Interviewer: A methionine on a strand of our target, Protein yippee-like from Otophysi, lies against two helices of a 63-residue minibinder.

The target reads: MADYRNCSVLQCMTCNTVLGDSLGICGEVQSLQSIICLKVTEDVKVDKKLEMSLNGQLAFSTYQVLHCAGCHGAVGLALHSTPEHLSALRNLFLLRKELMNCYMLRSGTCVKASKVNFKHRPVDKNIKELKQDLEAQLKQVKILEEMMEKLYTDSVSVV

The starting binder reads: GRVFYSFEEAIEFMEDQMSDRGKKELRAMLEAARTDPEARERFLAFLRRFAAASGLEFPLRPQ

A model of the two together, with the target as the first chain:
């Protein structure tokens, strides 16, 4: 059962700072124990510098660490470059489930995010897959346009 | 996108983007690539993916 209405906001477990909302949530990645977000709140601070890993689930990826503005703890990652098996997560925010609480607006209760299923709805999944496909196609067209512009302006001095 | 004309310029740009820890990991990856063909293939694949994510171009002609 996937019901994005079970959570209205994601809060830092340590300090209750709101880090995301249900409109930004697009799924979860179980291998990284993380909630996938298209957007986060301004209280998620993104490190300016990139990290990279040579081992583990993020081997040969680059990413920025995300910190909570309230408690300054690391709460997740923003992926920059990845191997192909993680390509769907590029340029998305990953918030660690174990560090989040879900505030259930309808009941006014707070539940650990680790006890919530964030697998997206079939309709939402289809929309996101189509959006990702379209974005990938537009990126390829832009790369080809850039290569053609280079060839058009190409000279012996540039090559 | 930025265009680089040498491998060394591209590496310096990548290092400037990275934390001190990230720089150490990148250098370790480069060192492994000097002597291990599989590590070299992984590094080149990593470099292409990093470039794509960063909007970079590497005219990697042998010079």
């Amino acid at each position: 059962m996937a019901d994005y209405r079970n959570c209205s906001v994601l809060q830092c477990m340590t300090c209750n700072t709101v880090l995301g909302d249900s409109l930004g949530i697009c799924g979860e990645v179980q291998s990284l124990q993380s909630i996938i977000c298209l957007k986060v709140t301004e209280d998620v601070k993104v490190d300016k510098k990139l990290e990279m890993s040579l081992n583990g689930q993020l081997a040969f990826s680059t990413y920025q660490v995300l910190h909570c503005a309230g408690c300054h703890g690391a709460v997740g990652l923003a992926l920059h470059s990845t191997p192909e098996h993680l390509s769907a997560l590029r340029n998305l925010f990953l918030l660690r489930k174990e560090l989040m609480n879900c505030y259930m607006l309808r009941s006014g209760t707070c539940v650990k995010a680790s006890k919530v299923n964030f697998k997206h709805r079939p309709v939402d999944k289809n929309i996101k897959e189509l959006k990702q496909d379209l974005e990938a196609q537009l990126k390829q067209v832009k790369i080809l346009e850039e290569m053609m512009e280079k060839l058009y302006t190409d000279s012996v001095s540039v090559v | 996108g930025r265009v680089f004309y040498s491998f060394e310029e591209a590496i310096e740009f990548m290092e400037d983007q990275m934390s001190d820890r990230g720089k150490k990991e990148l250098r370790a990856m480069l060192e492994a690539a000097r002597t291990d063909p599989e590590a070299r293939e992984r590094f080149l694949a990593f470099l292409r993916r990093f470039a794509a994510a960063s909007g970079l171009e590497f005219p990697l002609r042998p010079q």

Designer: That is target Met52. Every structure and binding effect we discuss comes from computation, with no experiment behind it.

Interviewer: Round one is R42K. Binder Arg42, in helix 3, rests on target Phe60. What happens to binding?

Designer: It is predicted to stay put. The pose shifts, but lysine still reaches Phe60, probably because both side chains are long and positive. We keep the starting binder as the working design.

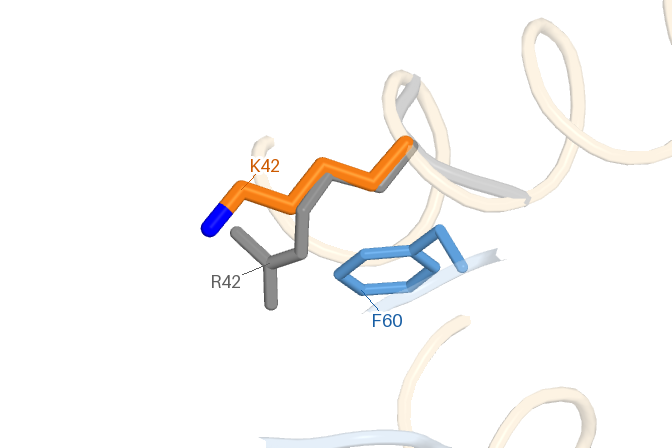
R42K beside Phe60, with the old side chain gray, the new one orange and target residues blue. Only one of the repeated predictions is pictured each time, with dashes for its possible hydrogen bonds; some don't hold up in repeat predictions, and the text doesn't count them.

Interviewer: Binder Leu26, in helix 2, lies against target Met52. Does binding survive L26R intact?

Designer: No, predicted binding weakens sharply, and no reliable pose emerges. A charge is probably unwelcome in that hydrophobic contact.

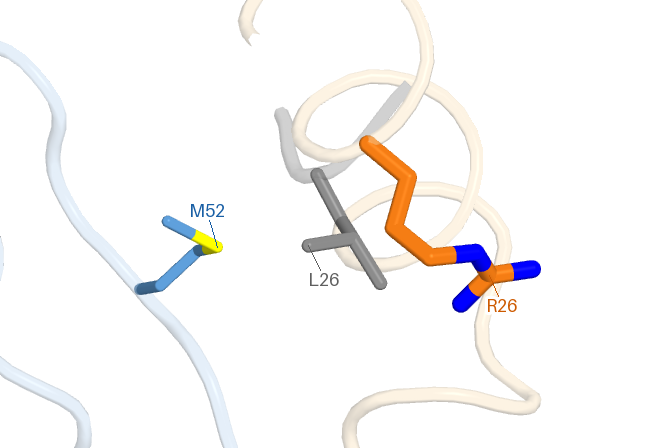
L26R beside target Met52.

Interviewer: Binder Arg49, in helix 3, touches target Thr82 and Pro83 and hydrogen-bonds to Thr82's backbone. Does R49D bind less or more avidly?

Designer: More avidly, by prediction. Aspartate keeps only the packing against Thr82, but target Arg90 is nearby, so reversing the charge may turn repulsion into attraction. R49D enters the working design.

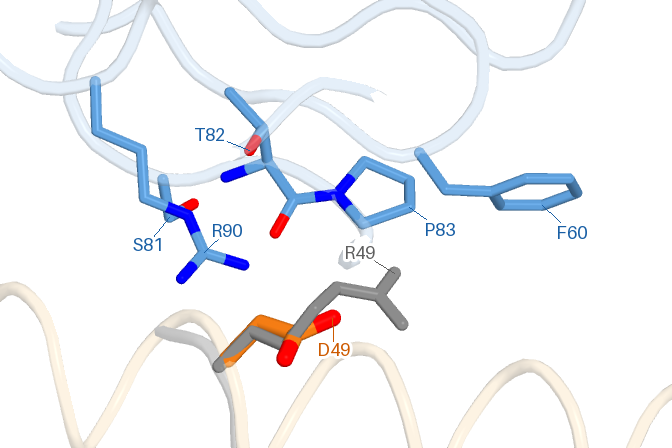
R49D with target Thr82, Pro83 and Arg90.

Interviewer: Binder Met18, in the loop after helix 1, grazes target Lys49, Leu50, Met52 and Thr62. What's the outcome of M18L?

Designer: No meaningful shift is predicted. Leucine settles against Leu50, apparently an even trade between hydrophobic side chains, and we keep methionine.

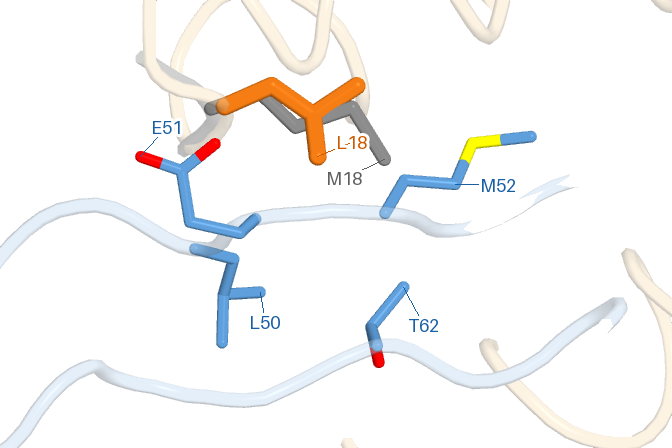
M18L with target Leu50 and Met52.

Interviewer: Next is M18I+R21N+L26M+S54Y. Besides the Met18 and Leu26 contacts, binder Arg21 forms a salt bridge with target Glu51, and Ser54 hydrogen-bonds to target His80. Does the binder hold on any differently?

Designer: Yes, its modelled hold is far weaker, and the pose moves. Ile18 and Met26 touch Met52, Asn21 only brushes Glu51, and Tyr54 leans on His80, which binder Phe50 no longer packs against. The lost polar bonds may matter, but no mutation is isolated.

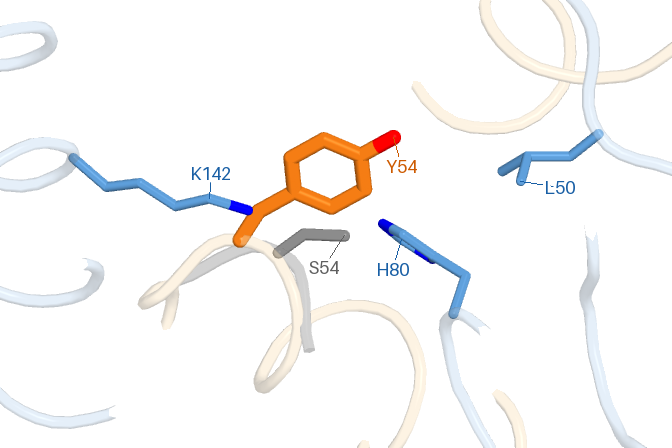
S54Y beside target His80.

Interviewer: What happens with M18W+R21Y+L26M+S54A, at those same positions?

Designer: Predicted binding falls steeply, with no dependable pose. Both combinations carry L26M and remove Arg21's charge and Ser54's hydroxyl, so any of these could contribute, as could the bulky tryptophan.

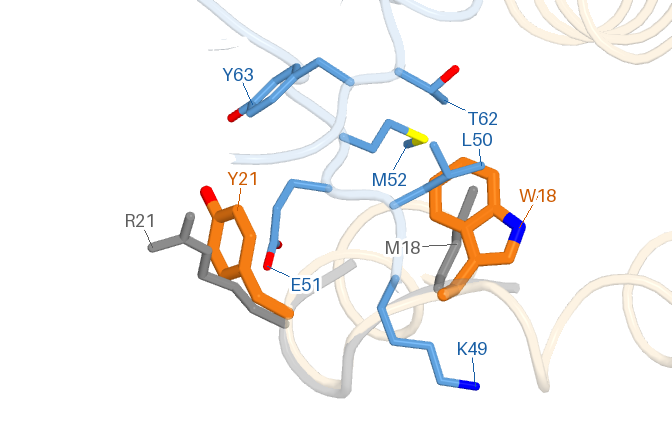
M18W+R21Y with target Leu50, Glu51 and Met52.

Interviewer: Binder Phe50, in helix 3, sits against target Leu50, Thr62 and His80. Does binding survive F50N?

Designer: No, it is computed to weaken greatly. Asparagine merely skims Thr62, His80 and Ser81. Binder Gln17 and Met18 gain packing on target Leu50 and Met52, but that apparently cannot replace the large nonpolar ring.

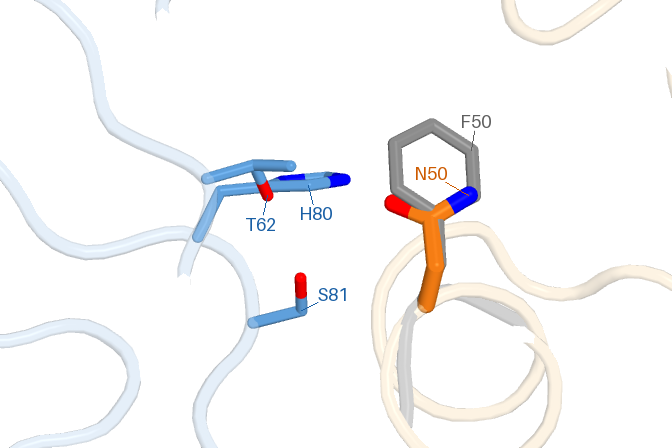
F50N with target Thr62, His80 and Ser81.

Interviewer: Now M18L+G22S+E25K+R34K. In binder helix 2, Gly22 grazes target Leu50, Glu51 and Met52, Glu25 lies on Met52 and Leu54, and Arg34 has no steady partner. Is binding less or more avid?

Designer: More avid, in the prediction. Ser22 nestles against Glu51 and Met52, hydrogen-bonding to Glu51 and to Met52's backbone. Lys25 bonds to that backbone too and retains the old packing. Leu18 meets Leu50, while Lys34 brushes target Met148 and Tyr152. Since M18L alone changes little, the new hydrogen bonds are a plausible but unproven cause. All four join the working design.

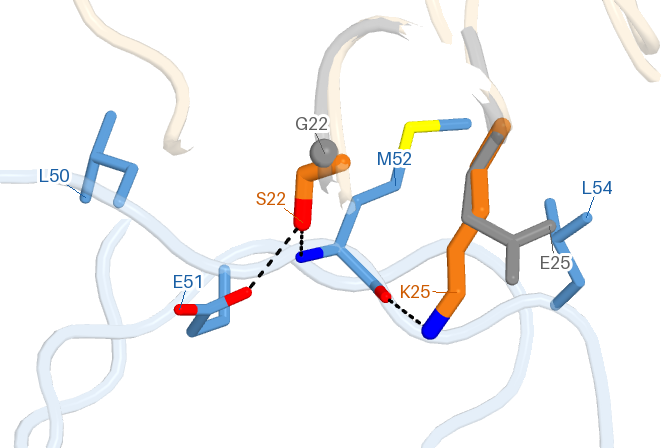
G22S+E25K with target Glu51, Met52 and Leu54.

Interviewer: S22Y+R48V+A53H+F58M replaces that serine. Binder Arg48 touches target Gln137 and Val141, Ala53 touches His80 and Ser81, and Phe58 touches Ile143, Leu144 and Met147. What's the outcome?

Designer: A large predicted reduction, without a trustworthy pose. Tyrosine and histidine may crowd places where small residues fit, though the other mutations also alter packing against the target's helix.

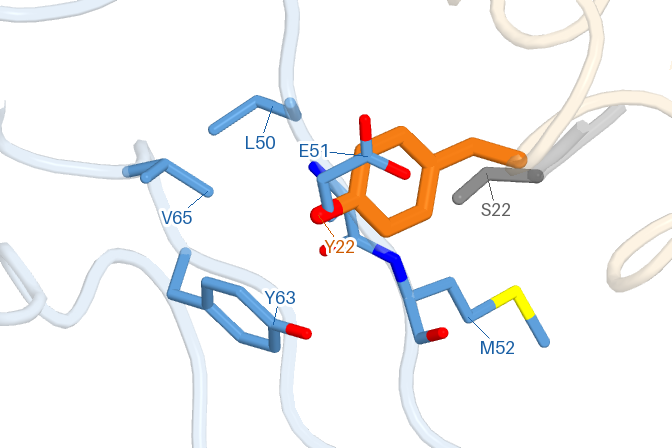
S22Y with target Leu50, Glu51 and Met52.

Interviewer: Binder Leu18, Arg42 and Ala53 make the contacts we've described, and Leu56 grazes target Gln140. If we swap in L18P+R42Q+A53S+L56T, does the hold change?

Designer: Yes, the predicted hold is much poorer, and the model finds no convincing arrangement. Proline might distort the loop running along target Leu50, but the four effects are inseparable.

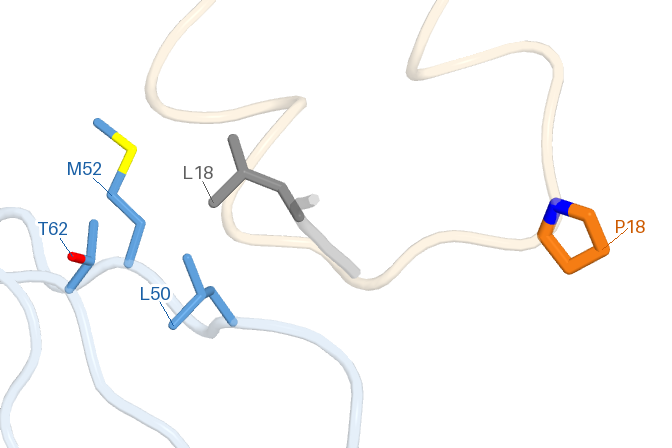
L18P with target Leu50, Met52 and Thr62.

Interviewer: Binder Asp20, in helix 2, has no steady target contact. What happens with D20E?

Designer: Binding likely stays put. Glutamate keeps the charge and finds no lasting partner either, so Asp20 remains.

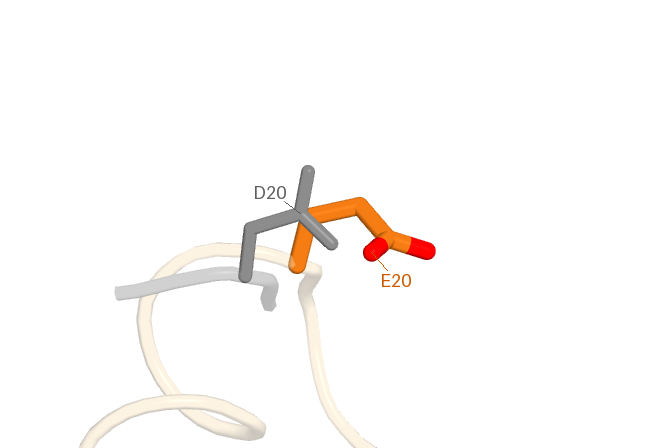
D20E on the binder.

Interviewer: Binder Ser19 hydrogen-bonds to target Glu51 and pairs backbones with Leu50. Does binding survive S19E+S22D+F50Q+L56N, which also replaces Ser22, Phe50 and Leu56?

Designer: No, predicted binding drops heavily, leaving no credible pose. Two new acids near Glu51 probably repel it, and glutamine removes the ring whose loss already hurts in F50N.

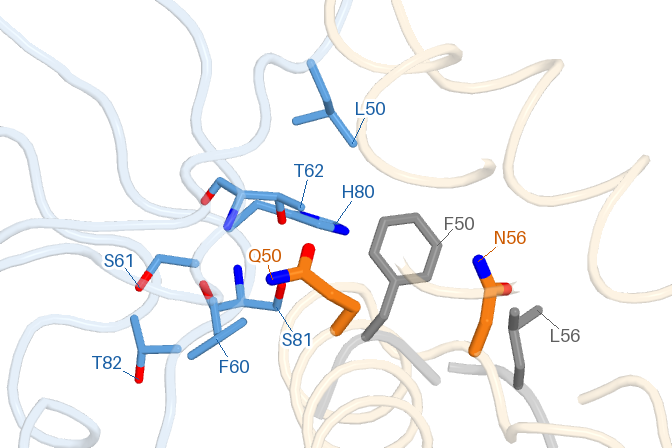
F50Q+L56N with target Leu50, Thr62 and His80.

Interviewer: Binder Gln17, in helix 1, also pairs backbones with target Leu50. Does Q17F+L18M+S22K+F50T, revisiting three familiar contacts, bind less or more avidly?

Designer: Far less avidly, by prediction, and its placement is uncertain. Losing Phe50 may suffice, although lysine could also be too long for position 22.

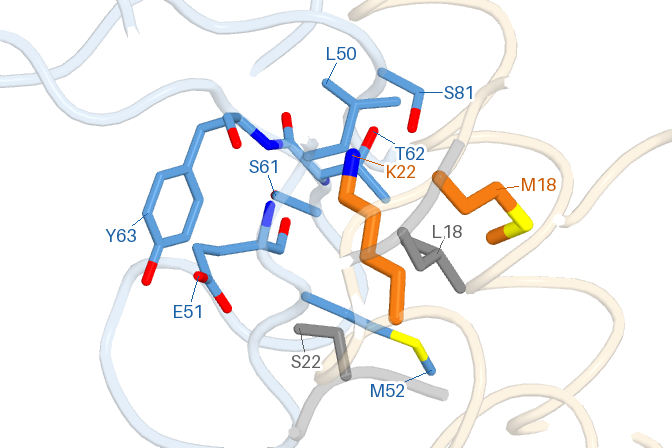
S22K+L18M with target Leu50, Glu51 and Met52.

Interviewer: Binder Asp16, in helix 1, has a backbone hydrogen bond with target Lys49. What's the outcome of D16E?

Designer: No real change is expected. The bond persists, presumably because it tolerates a slightly longer acid. We keep Asp16.

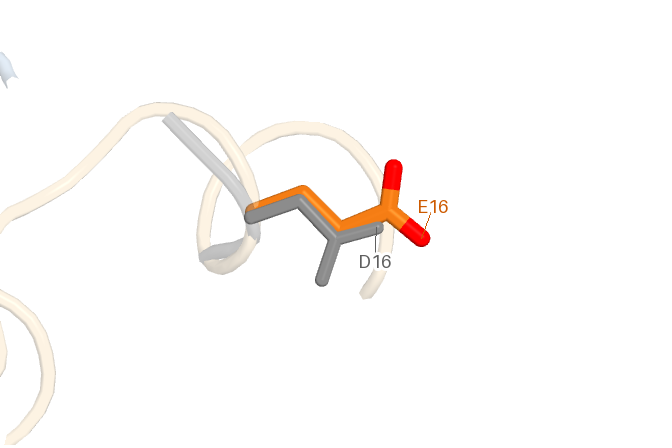
D16E on the binder.

Interviewer: D16Y+S22W+L30T+K34F replaces Asp16 and Ser22, plus binder Leu30, which rests on target Met148, and Lys34, which brushes Met148 and Tyr152. Does the hold change?

Designer: Yes, it loosens greatly in the model, with no reliable pose. Tryptophan may not fit at 22, and threonine offers Met148 less nonpolar surface, but neither is tried alone.

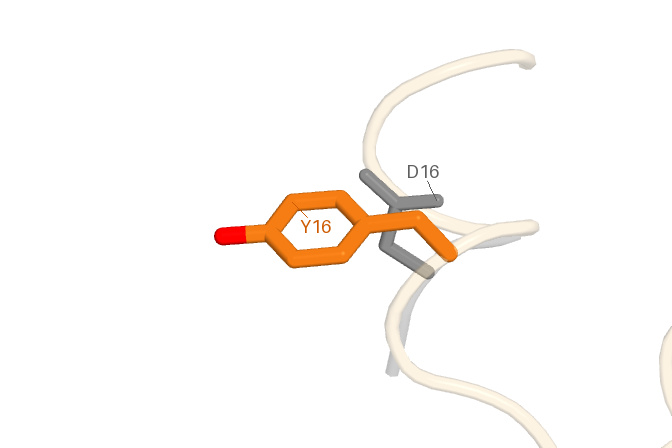
D16Y on the binder.

Interviewer: R42K returns on the updated working design, where Arg42 still meets target Phe60. What happens?

Designer: Predicted binding holds level. Lysine again lies against the ring, suggesting either side chain serves. Arginine stays.

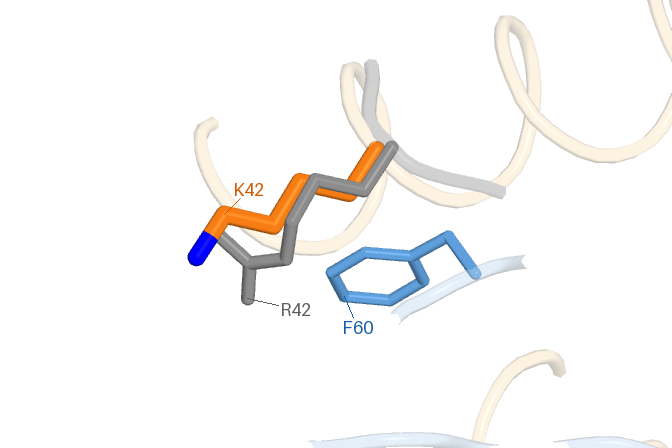
R42K beside target Phe60.

Interviewer: Binder Leu60, in the loop after helix 3, contacts target Ile143. Does binding survive L60V?

Designer: Yes, it is predicted to remain about the same. The shorter valine hardly reaches Ile143, so this contact seems to contribute little. We keep leucine.

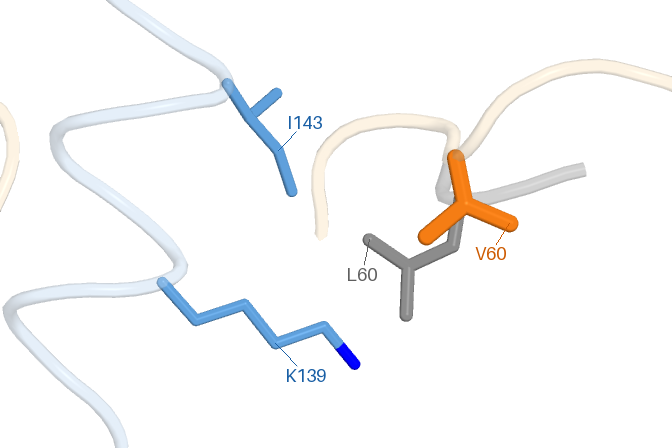
L60V with target Lys139 and Ile143.

Interviewer: Take Q17W, at the binder glutamine whose backbone bonds to target Leu50. Is binding less or more avid?

Designer: Much less avid, as computed. The pose shifts, and tryptophan lies against target Val141 instead. Binder Phe7 loses target Leu151, and Arg21 loses its salt bridge with Glu51. The bulky ring probably forces the binder out of alignment.

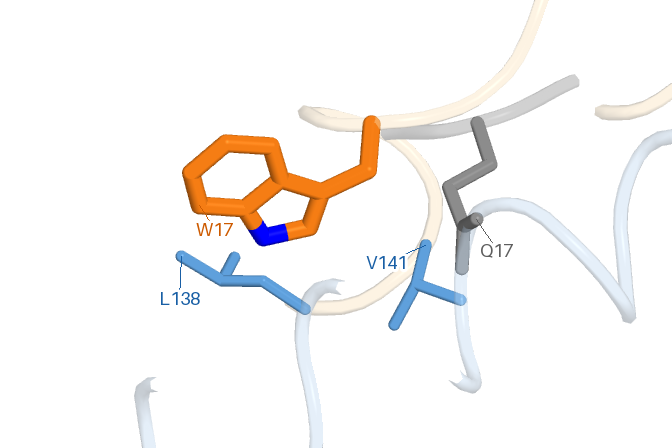
Q17W with target Leu138 and Val141.

Interviewer: Which design comes out best?

Designer: The one carrying M18L+G22S+E25K+R34K+R49D, predicted to bind better than the start, with a confidently modelled interface.

Its sequence is: GRVFYSFEEAIEFMEDQLSDRSKKKLRAMLEAAKTDPEARERFLAFLRDFAAASGLEFPLRPQ

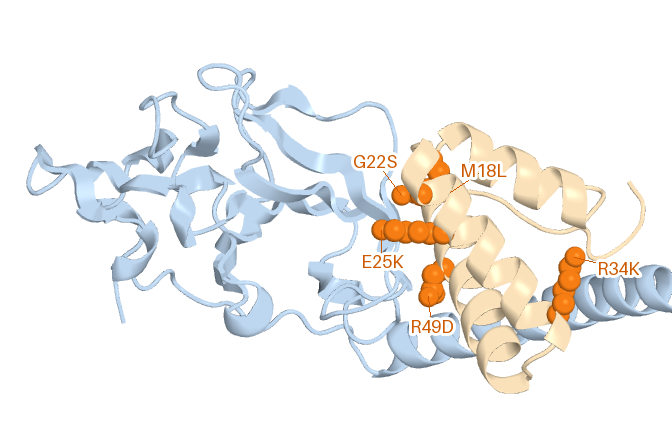
The final complex, with the target pale blue, the binder pale orange and mutated side chains as orange spheres.

Interviewer: What does this target want from a binder?

Designer: The predictions favor hydrophobic packing edged by hydrogen bonds. Binder Phe50 supplies a large ring against target Leu50, Thr62 and His80, while Leu26 seems to need a nonpolar side chain near Met52, which Met29 and Phe46 also cover. Binder Phe7, Leu30, Leu44, Leu47 and Phe58 line the target's helix around Leu144 and Met148.

Along the target's strand, the favored design pairs the backbones of binder residues 17 and 19 with Leu50. It offers Glu51 two small serines and Arg21, and bonds Ser22 and Lys25 to Met52's backbone. Elsewhere, binder Ser54 bonds to target His80, and Asp49 forms a salt bridge with target Arg90.

Conservative swaps look tolerable at binder positions 16, 18, 20, 42 and 60. The predictions argue against arginine at 26, small polar residues at 50 and tryptophan at 17. Bulk or charge at 22 also looks risky, though that evidence comes only from combined mutations.